Researcher: The target is a bacterial protein containing a methylated-DNA-[protein]-cysteine S-methyltransferase DNA binding domain, with this sequence: MTKFQNTFDRAVWKIVSEIPRGRVMSYGDVARAAGYPRHARMVSKAISRSQETLPWYRVVRSDRTLAFEYGSDAYQKQQKLLKNEGVKIINKKVLSAESEKDKDLDEILWGPSDI

The starting design is an 81-residue minibinder: SDEEFEDYMFAVLSEVAGGNMSEAERRDLTLALRDAGRIAAERGDTEFREVYRDVLEVFAEDFGLSEETIEIILDALDELQ

Predicted starting complex, target first:
Amino acid sequence: MTKFQNTFDRAVWKIVSEIPRGRVMSYGDVARAAGYPRHARMVSKAISRSQETLPWYRVVRSDRTLAFEYGSDAYQKQQKLLKNEGVKIINKKVLSAESEKDKDLDEILWGPSDI
Amino acid sequence: SDEEFEDYMFAVLSEVAGGNMSEAERRDLTLALRDAGRIAAERGDTEFREVYRDVLEVFAEDFGLSEETIEIILDALDELQ
């Protein structure tokens, strides 16, 4: 494992481990927060290399969809874990776990405005 | 220079991956490779070919680049050293 990949992975693991229950981040936001704004595509593999169990299910695509194929085992597992934390998924998109009235949270956590 | 790296790598990617990746996607990969090499150098990593491979393999999986295409790109990156 290169020093680059090792340092990248540890930065990603820290960010992902700190995502609060009932909240989600995009792969792009994780990469930016880790200090690697151009390497969002590498985030999912970094998560999979963690020896500790991370809240991988709290990481979603920038359009608020889940990264797995609809109906796959991984999709269903992520959906169940998010629902157990109070995260609502409507029309295949994650809605805010909090009230829909706070625009600042929507801009920070996820793309479209609250409804 | 960054400009020389970017122009050369974008041209290489256009030649060998133009059928698999859009212009924007090739530009994204060019910049990801540039940044990975810079970060590795700043941290004293000497395994540049493998650093570039780590980045390339993710893009190759996403865009269907063959192992042969990956090796051509890595060889071009070695020429820039």

Where do they meet?

Modeller: The binder's second and third helices and the loop between them cover two stretches of the target. One includes Thr2, Lys3, Phe4, Gln5 and Thr7. The other is rich in positive charge and includes Tyr36, Arg38, His39, Arg41, Met42 and Lys45. All structures and changes in binding here are computed, not measured.

Researcher: What does glutamate 47 to methionine do in the binder's loop?

Modeller: The predicted effect is positive, and this mutant becomes the working design. Both side chains only graze the target's Thr2, so the contacts do not explain the gain.

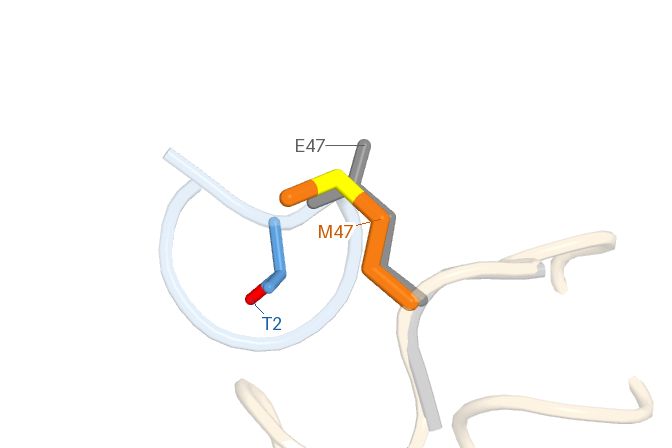
Glutamate 47 to methionine beside the target's Thr2, with the old side chain gray, the new one orange and the target blue. Here and below, any dashes link polar atoms that lie close in one sampled model; the text counts only contacts that most of the models share.

Researcher: And arginine 43 to leucine in the second helix, with aspartate 45 to alanine in the loop?

Modeller: The pair is expected to hurt badly. Arg43 lies against the target's Thr7 and hydrogen bonds to its Tyr36, while Asp45 bonds to the backbone of its Lys3 and Phe4. Neither new side chain can hydrogen bond, but the mutant has no reliable placement, and the blame cannot be divided.

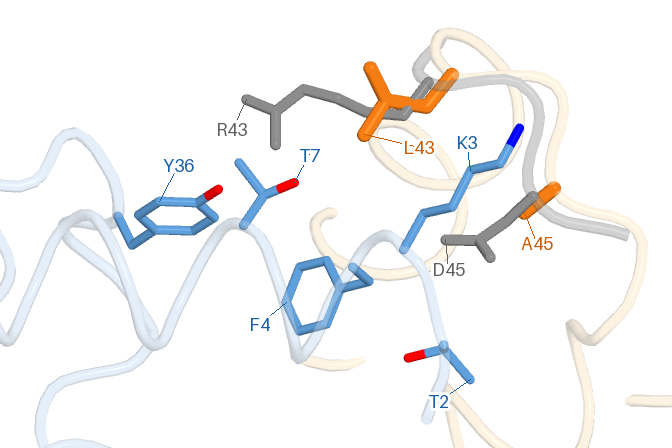
Arginine 43 to leucine and aspartate 45 to alanine, near the target's Lys3, Phe4, Thr7 and Tyr36.

Researcher: What about isoleucine 39 to tyrosine, in the second helix?

Modeller: It is far less likely to bind, by the model. Ile39 nestles against the target's Phe4 and Tyr36, and with tyrosine no convincing complex forms. A large ring with a polar tip probably fits poorly against those aromatics.

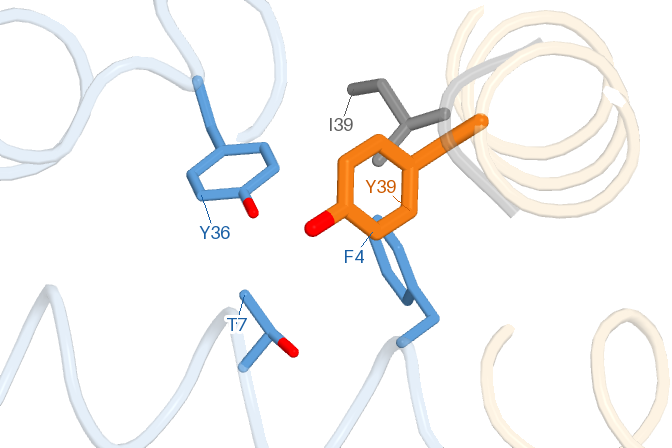
Isoleucine 39 to tyrosine, with the target's Phe4, Thr7 and Tyr36.

Researcher: And alanine 36 to glutamate, a turn earlier?

Modeller: This is predicted to impair binding severely. Ala36 sits against the target's Phe4, where a long, charged side chain may find neither room nor water. The mutant's own contacts are uncertain.

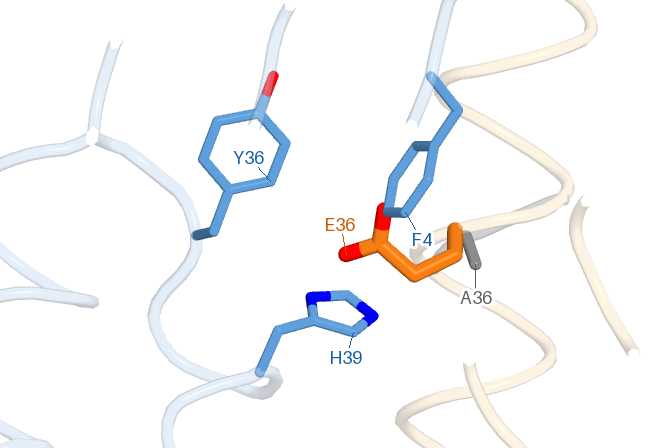
Alanine 36 to glutamate, among the target's Phe4, Tyr36 and His39.

Researcher: In the loop, how do aspartate 45 to glutamate and methionine 47 to asparagine fare?

Modeller: The predicted effect is strongly negative, leaving no dependable bound structure. Asp45 holds the target's backbone at Lys3 and Phe4, and Met47 brushes its Thr2. Glutamate keeps the charge but reaches farther, while asparagine is shorter and more polar than methionine. Either change, or their combination, could unsettle the loop.

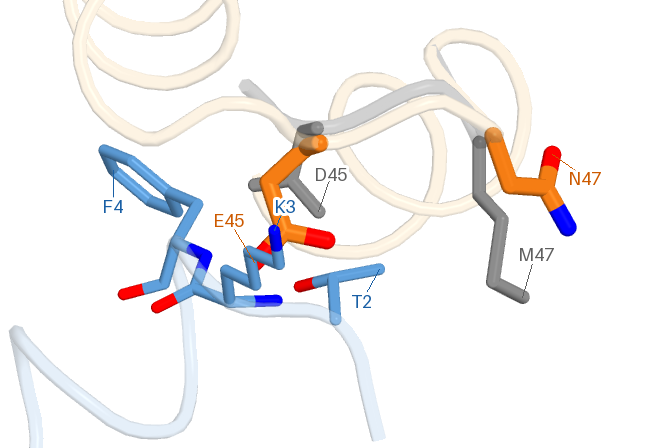
Aspartate 45 to glutamate and methionine 47 to asparagine, by the target's Thr2, Lys3 and Phe4.

Researcher: What of arginine 43 to glutamate, with valine 51 to aspartate in the third helix?

Modeller: The modelled interface deteriorates sharply, and the binder's position becomes unclear. Arg43 meets the target's Thr7 and Tyr36, and Val51 covers its Thr2 and Phe4. Burying acids around that phenyl ring is plausibly costly, though neither replacement is isolated.

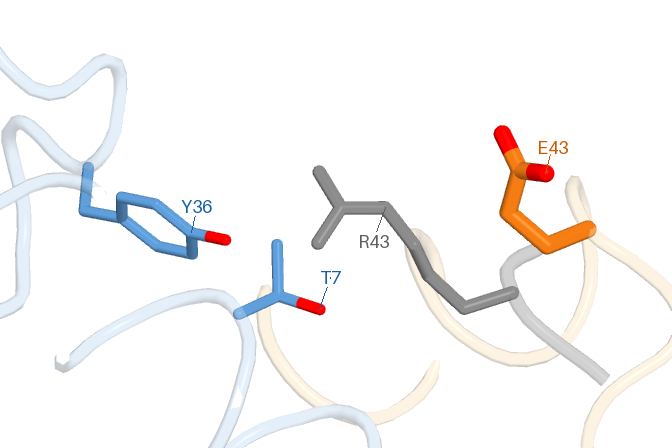
Arginine 43 to glutamate, facing the target's Thr7 and Tyr36.

Researcher: Farther along the third helix, what about phenylalanine 59 to threonine and glutamate 61 to methionine?

Modeller: Predicted binding is essentially unchanged, and the pair is not kept. Phe59 rests on the target's Arg41, which threonine scarcely reaches, and methionine gives up the salt bridge from Glu61 to the target's Lys45. These contacts appear to be dispensable.

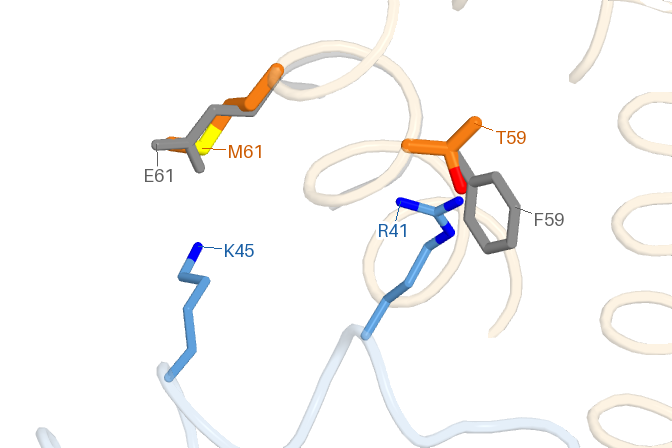
Phenylalanine 59 to threonine and glutamate 61 to methionine, with the target's Arg41 and Lys45.

Researcher: And aspartate 35 to glutamine in the second helix, with glutamate 50 to threonine in the third?

Modeller: They are expected to hurt greatly. Asp35 forms a salt bridge with the target's Arg38, while Glu50 only skims its Thr2. Removing two negative charges may weaken attraction to this basic site, but there is no trustworthy complex to inspect.

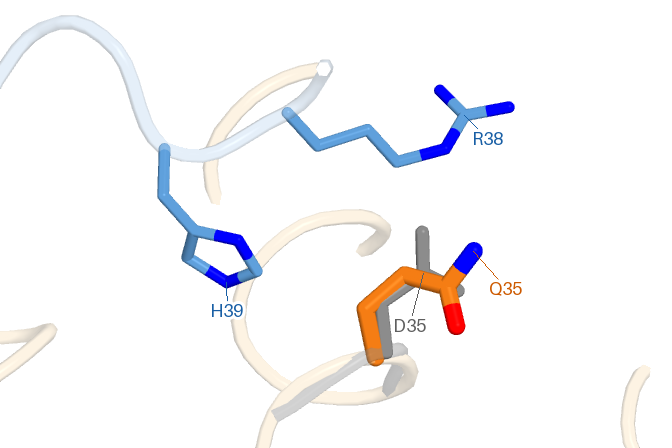
Aspartate 35 to glutamine, near the target's Arg38 and His39.

Researcher: How about aspartate 35 to glutamate, with aspartate 54 to leucine in the third helix?

Modeller: By the model, this mutant is much less likely to bind, and it finds no settled position. Leucine cannot reproduce the hydrogen bond from Asp54 to the target's Gln5, and a longer acid at 35 might meet the target's Arg38 awkwardly. Either could be responsible.

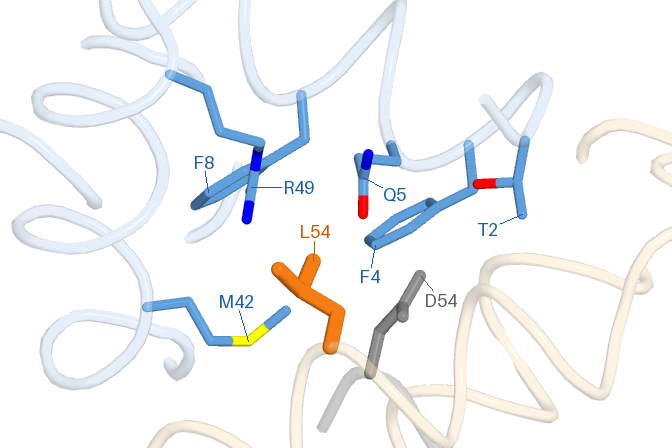
Aspartate 54 to leucine, with target residues including Thr2, Phe4, Gln5 and Met42.

Researcher: What happens with alanine 36 to serine and arginine 43 to methionine?

Modeller: The modelled interface improves, and both join Met47 in the working design. Where Ala36 touches the target's Phe4, serine hydrogen bonds to its His39. Met43 gives up arginine's bond to the target's Tyr36, keeps the contact with Thr7 and also lies along Lys3 and Phe4. A small hydroxyl and a flexible nonpolar chain both seem suited to these neighbours, but neither can be credited alone.

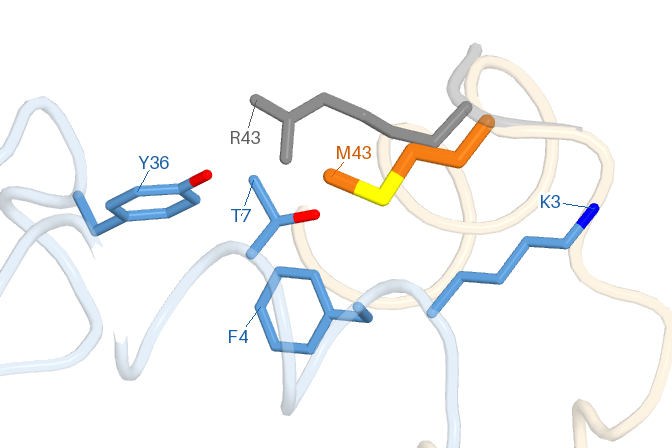
Arginine 43 to methionine, among the target's Lys3, Phe4, Thr7 and Tyr36.

Researcher: And glutamate 50 to aspartate with phenylalanine 63 to leucine, both in the third helix?

Modeller: These are predicted to impair binding heavily. In the working design Glu50 now leans on the target's Thr2, and Phe63 on its Arg41. The smaller side chains may fall short of those partners, although the mutant's placement is too doubtful to tell.

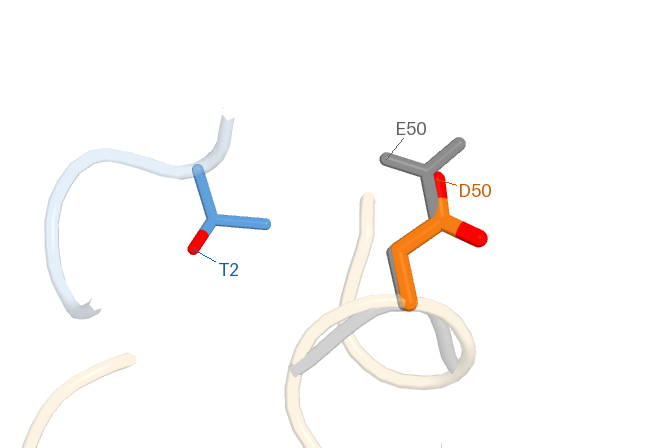
Glutamate 50 to aspartate, beside the target's Thr2.

Researcher: What does valine 51 to leucine do?

Modeller: It has a large negative predicted effect. Valine touches the target's Thr2 and Phe4, whereas leucine retains only Phe4. Elsewhere, the binder's Ala32 loses its backbone hydrogen bond to the target's His39, and Met43 gains one to the target's Lys3. The extra bulk seems to shift the binder across the site.

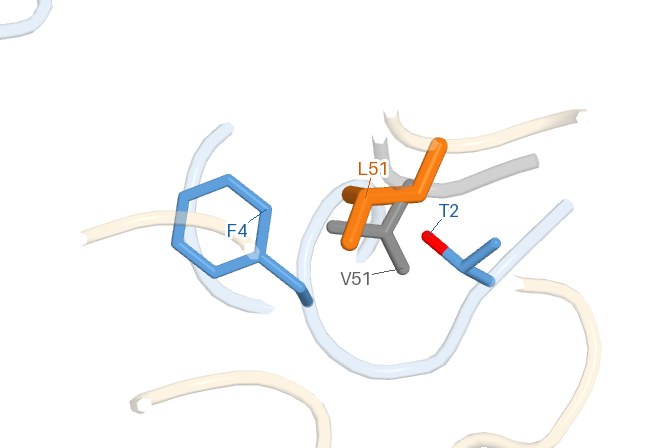
Valine 51 to leucine, with the target's Thr2 and Phe4.

Researcher: How about alanine 40 to tyrosine in the second helix and glycine 44 to glutamine in the loop?

Modeller: The modelled interface deteriorates greatly, with no clear docking arrangement. Ala40 and Gly44 make only glancing contact with the target's Phe4 and Lys3, respectively. Tyrosine might crowd that phenyl ring, or glutamine might alter the turn.

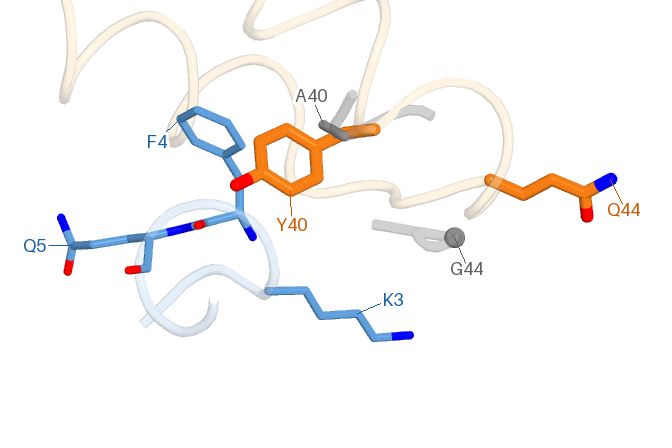
Alanine 40 to tyrosine and glycine 44 to glutamine, near the target's Lys3, Phe4 and Gln5.

Researcher: And aspartate 45 to serine, with valine 55 to tyrosine in the third helix?

Modeller: This mutant is far less likely to bind, by the model, which cannot place it reliably. Serine may be a poor substitute for the acid that grips the target's backbone at Lys3 and Phe4. Tyrosine may also be too large where Val55 meets the target's Met42.

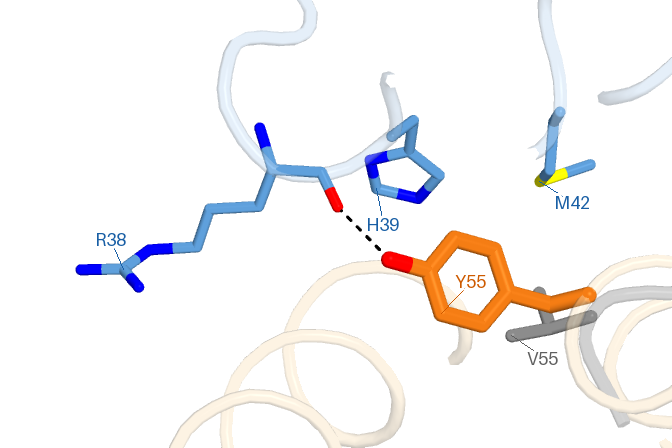
Valine 55 to tyrosine, by the target's Arg38, His39 and Met42.

Researcher: What about glycine 44 to aspartate with aspartate 45 to glutamate?

Modeller: The pair is expected to help, and both enter the working design. Asp44 makes a backbone hydrogen bond to the target's Lys3, which glycine hardly touches. Glu45 preserves aspartate's packing on the target's Thr2 and Lys3 and its bonds to the backbone of Lys3 and Phe4. So glutamate can fit here, and its earlier poor result probably reflects Asn47 or the different surroundings.

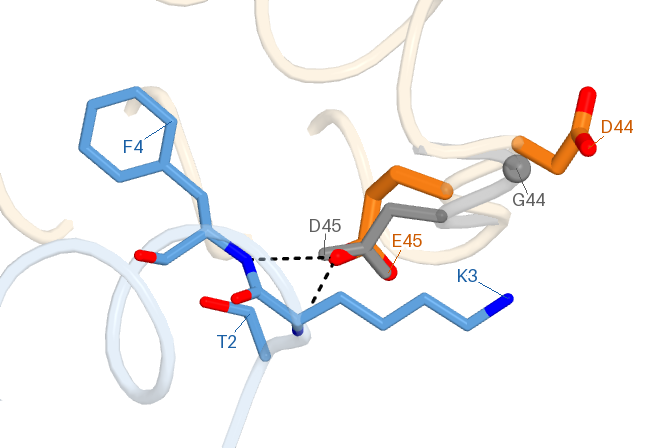
Glycine 44 to aspartate and aspartate 45 to glutamate, beside the target's Thr2, Lys3 and Phe4.

Researcher: And glutamate 45 to arginine with glutamate 50 to histidine?

Modeller: The predicted effect is very negative, and no credible complex emerges. Arginine cannot accept hydrogen bonds from the target's backbone as Glu45 does, and may repel its Lys3. Glu50 has just a faint contact with the target's Thr2, but losing its charge could also contribute.

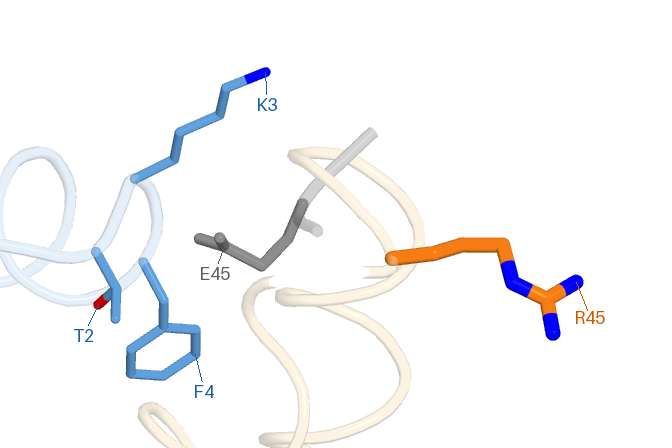
Glutamate 45 to arginine, with the target's Thr2, Lys3 and Phe4.

Researcher: How does isoleucine 39 to tyrosine fare in the present working design?

Modeller: Again it is predicted to impair binding severely. Ile39 still rests against the target's Phe4 and Tyr36, and tyrosine leaves the binding geometry unresolved. The nearby replacements apparently make no room for the ring.

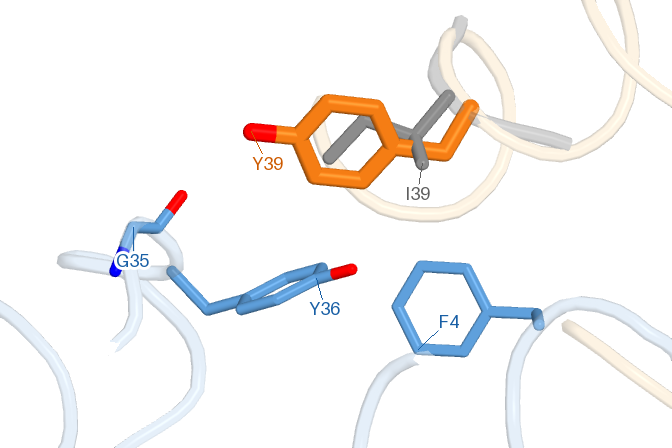
Isoleucine 39 to tyrosine, near the target's Phe4, Gly35 and Tyr36.

Researcher: What about isoleucine 39 to tryptophan with valine 51 to serine?

Modeller: They are expected to hurt a great deal, and the new contacts cannot be assigned. Both original residues press on the target's Phe4. Tryptophan could overfill one side of that contact, while serine could remove nonpolar cover from the other.

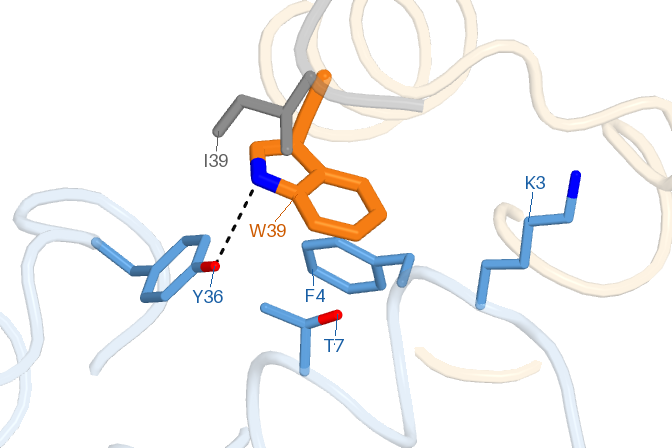
Isoleucine 39 to tryptophan, among the target's Lys3, Phe4, Thr7 and Tyr36.

Researcher: Which design ranks highest overall?

Modeller: The one carrying Ser36, Met43, Asp44, Glu45 and Met47. Its interface is confidently predicted, and by the model it is far more likely to bind than the start. Its sequence is: SDEEFEDYMFAVLSEVAGGNMSEAERRDLTLALRDSGRIAAEMDETMFREVYRDVLEVFAEDFGLSEETIEIILDALDELQ

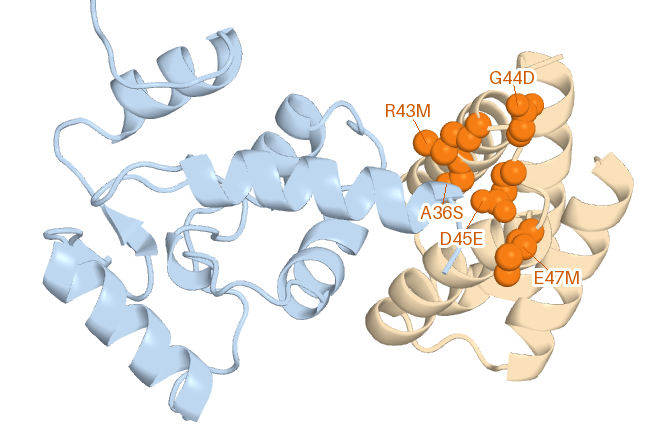
The whole final complex, with the target pale blue, the binder pale orange and side chains that differ from the start as orange spheres.

Researcher: What does this target want from a binder?

Modeller: The predictions favor closely fitted nonpolar side chains around the target's Phe4, supplied by the binder's Ile39, Met43 and Val51. Position 36 appears to need something small, such as a serine that bonds to the target's His39. The clearest things to avoid come from single replacements: tyrosine at 39, glutamate at 36 and even leucine at 51.

In the binder's loop, they favor methionine at 47 and an acid at 45 to accept hydrogen bonds from the backbone of the target's Lys3 and Phe4, best as Glu45 alongside Asp44.

Elsewhere they favor keeping the binder's Asp35, Asp54, Val55 and Phe63 against the target's Arg38, Gln5, Met42 and Arg41, respectively, along with the binder's Glu50, though that evidence comes only from paired replacements. The binder's Asp62 forms a salt bridge with the target's Arg41 but is never varied, while Phe59 and Glu61 tolerate change. Overall, the predictions favor a snug nonpolar centre, free of added bulk or buried charge, with acids around it facing this basic surface.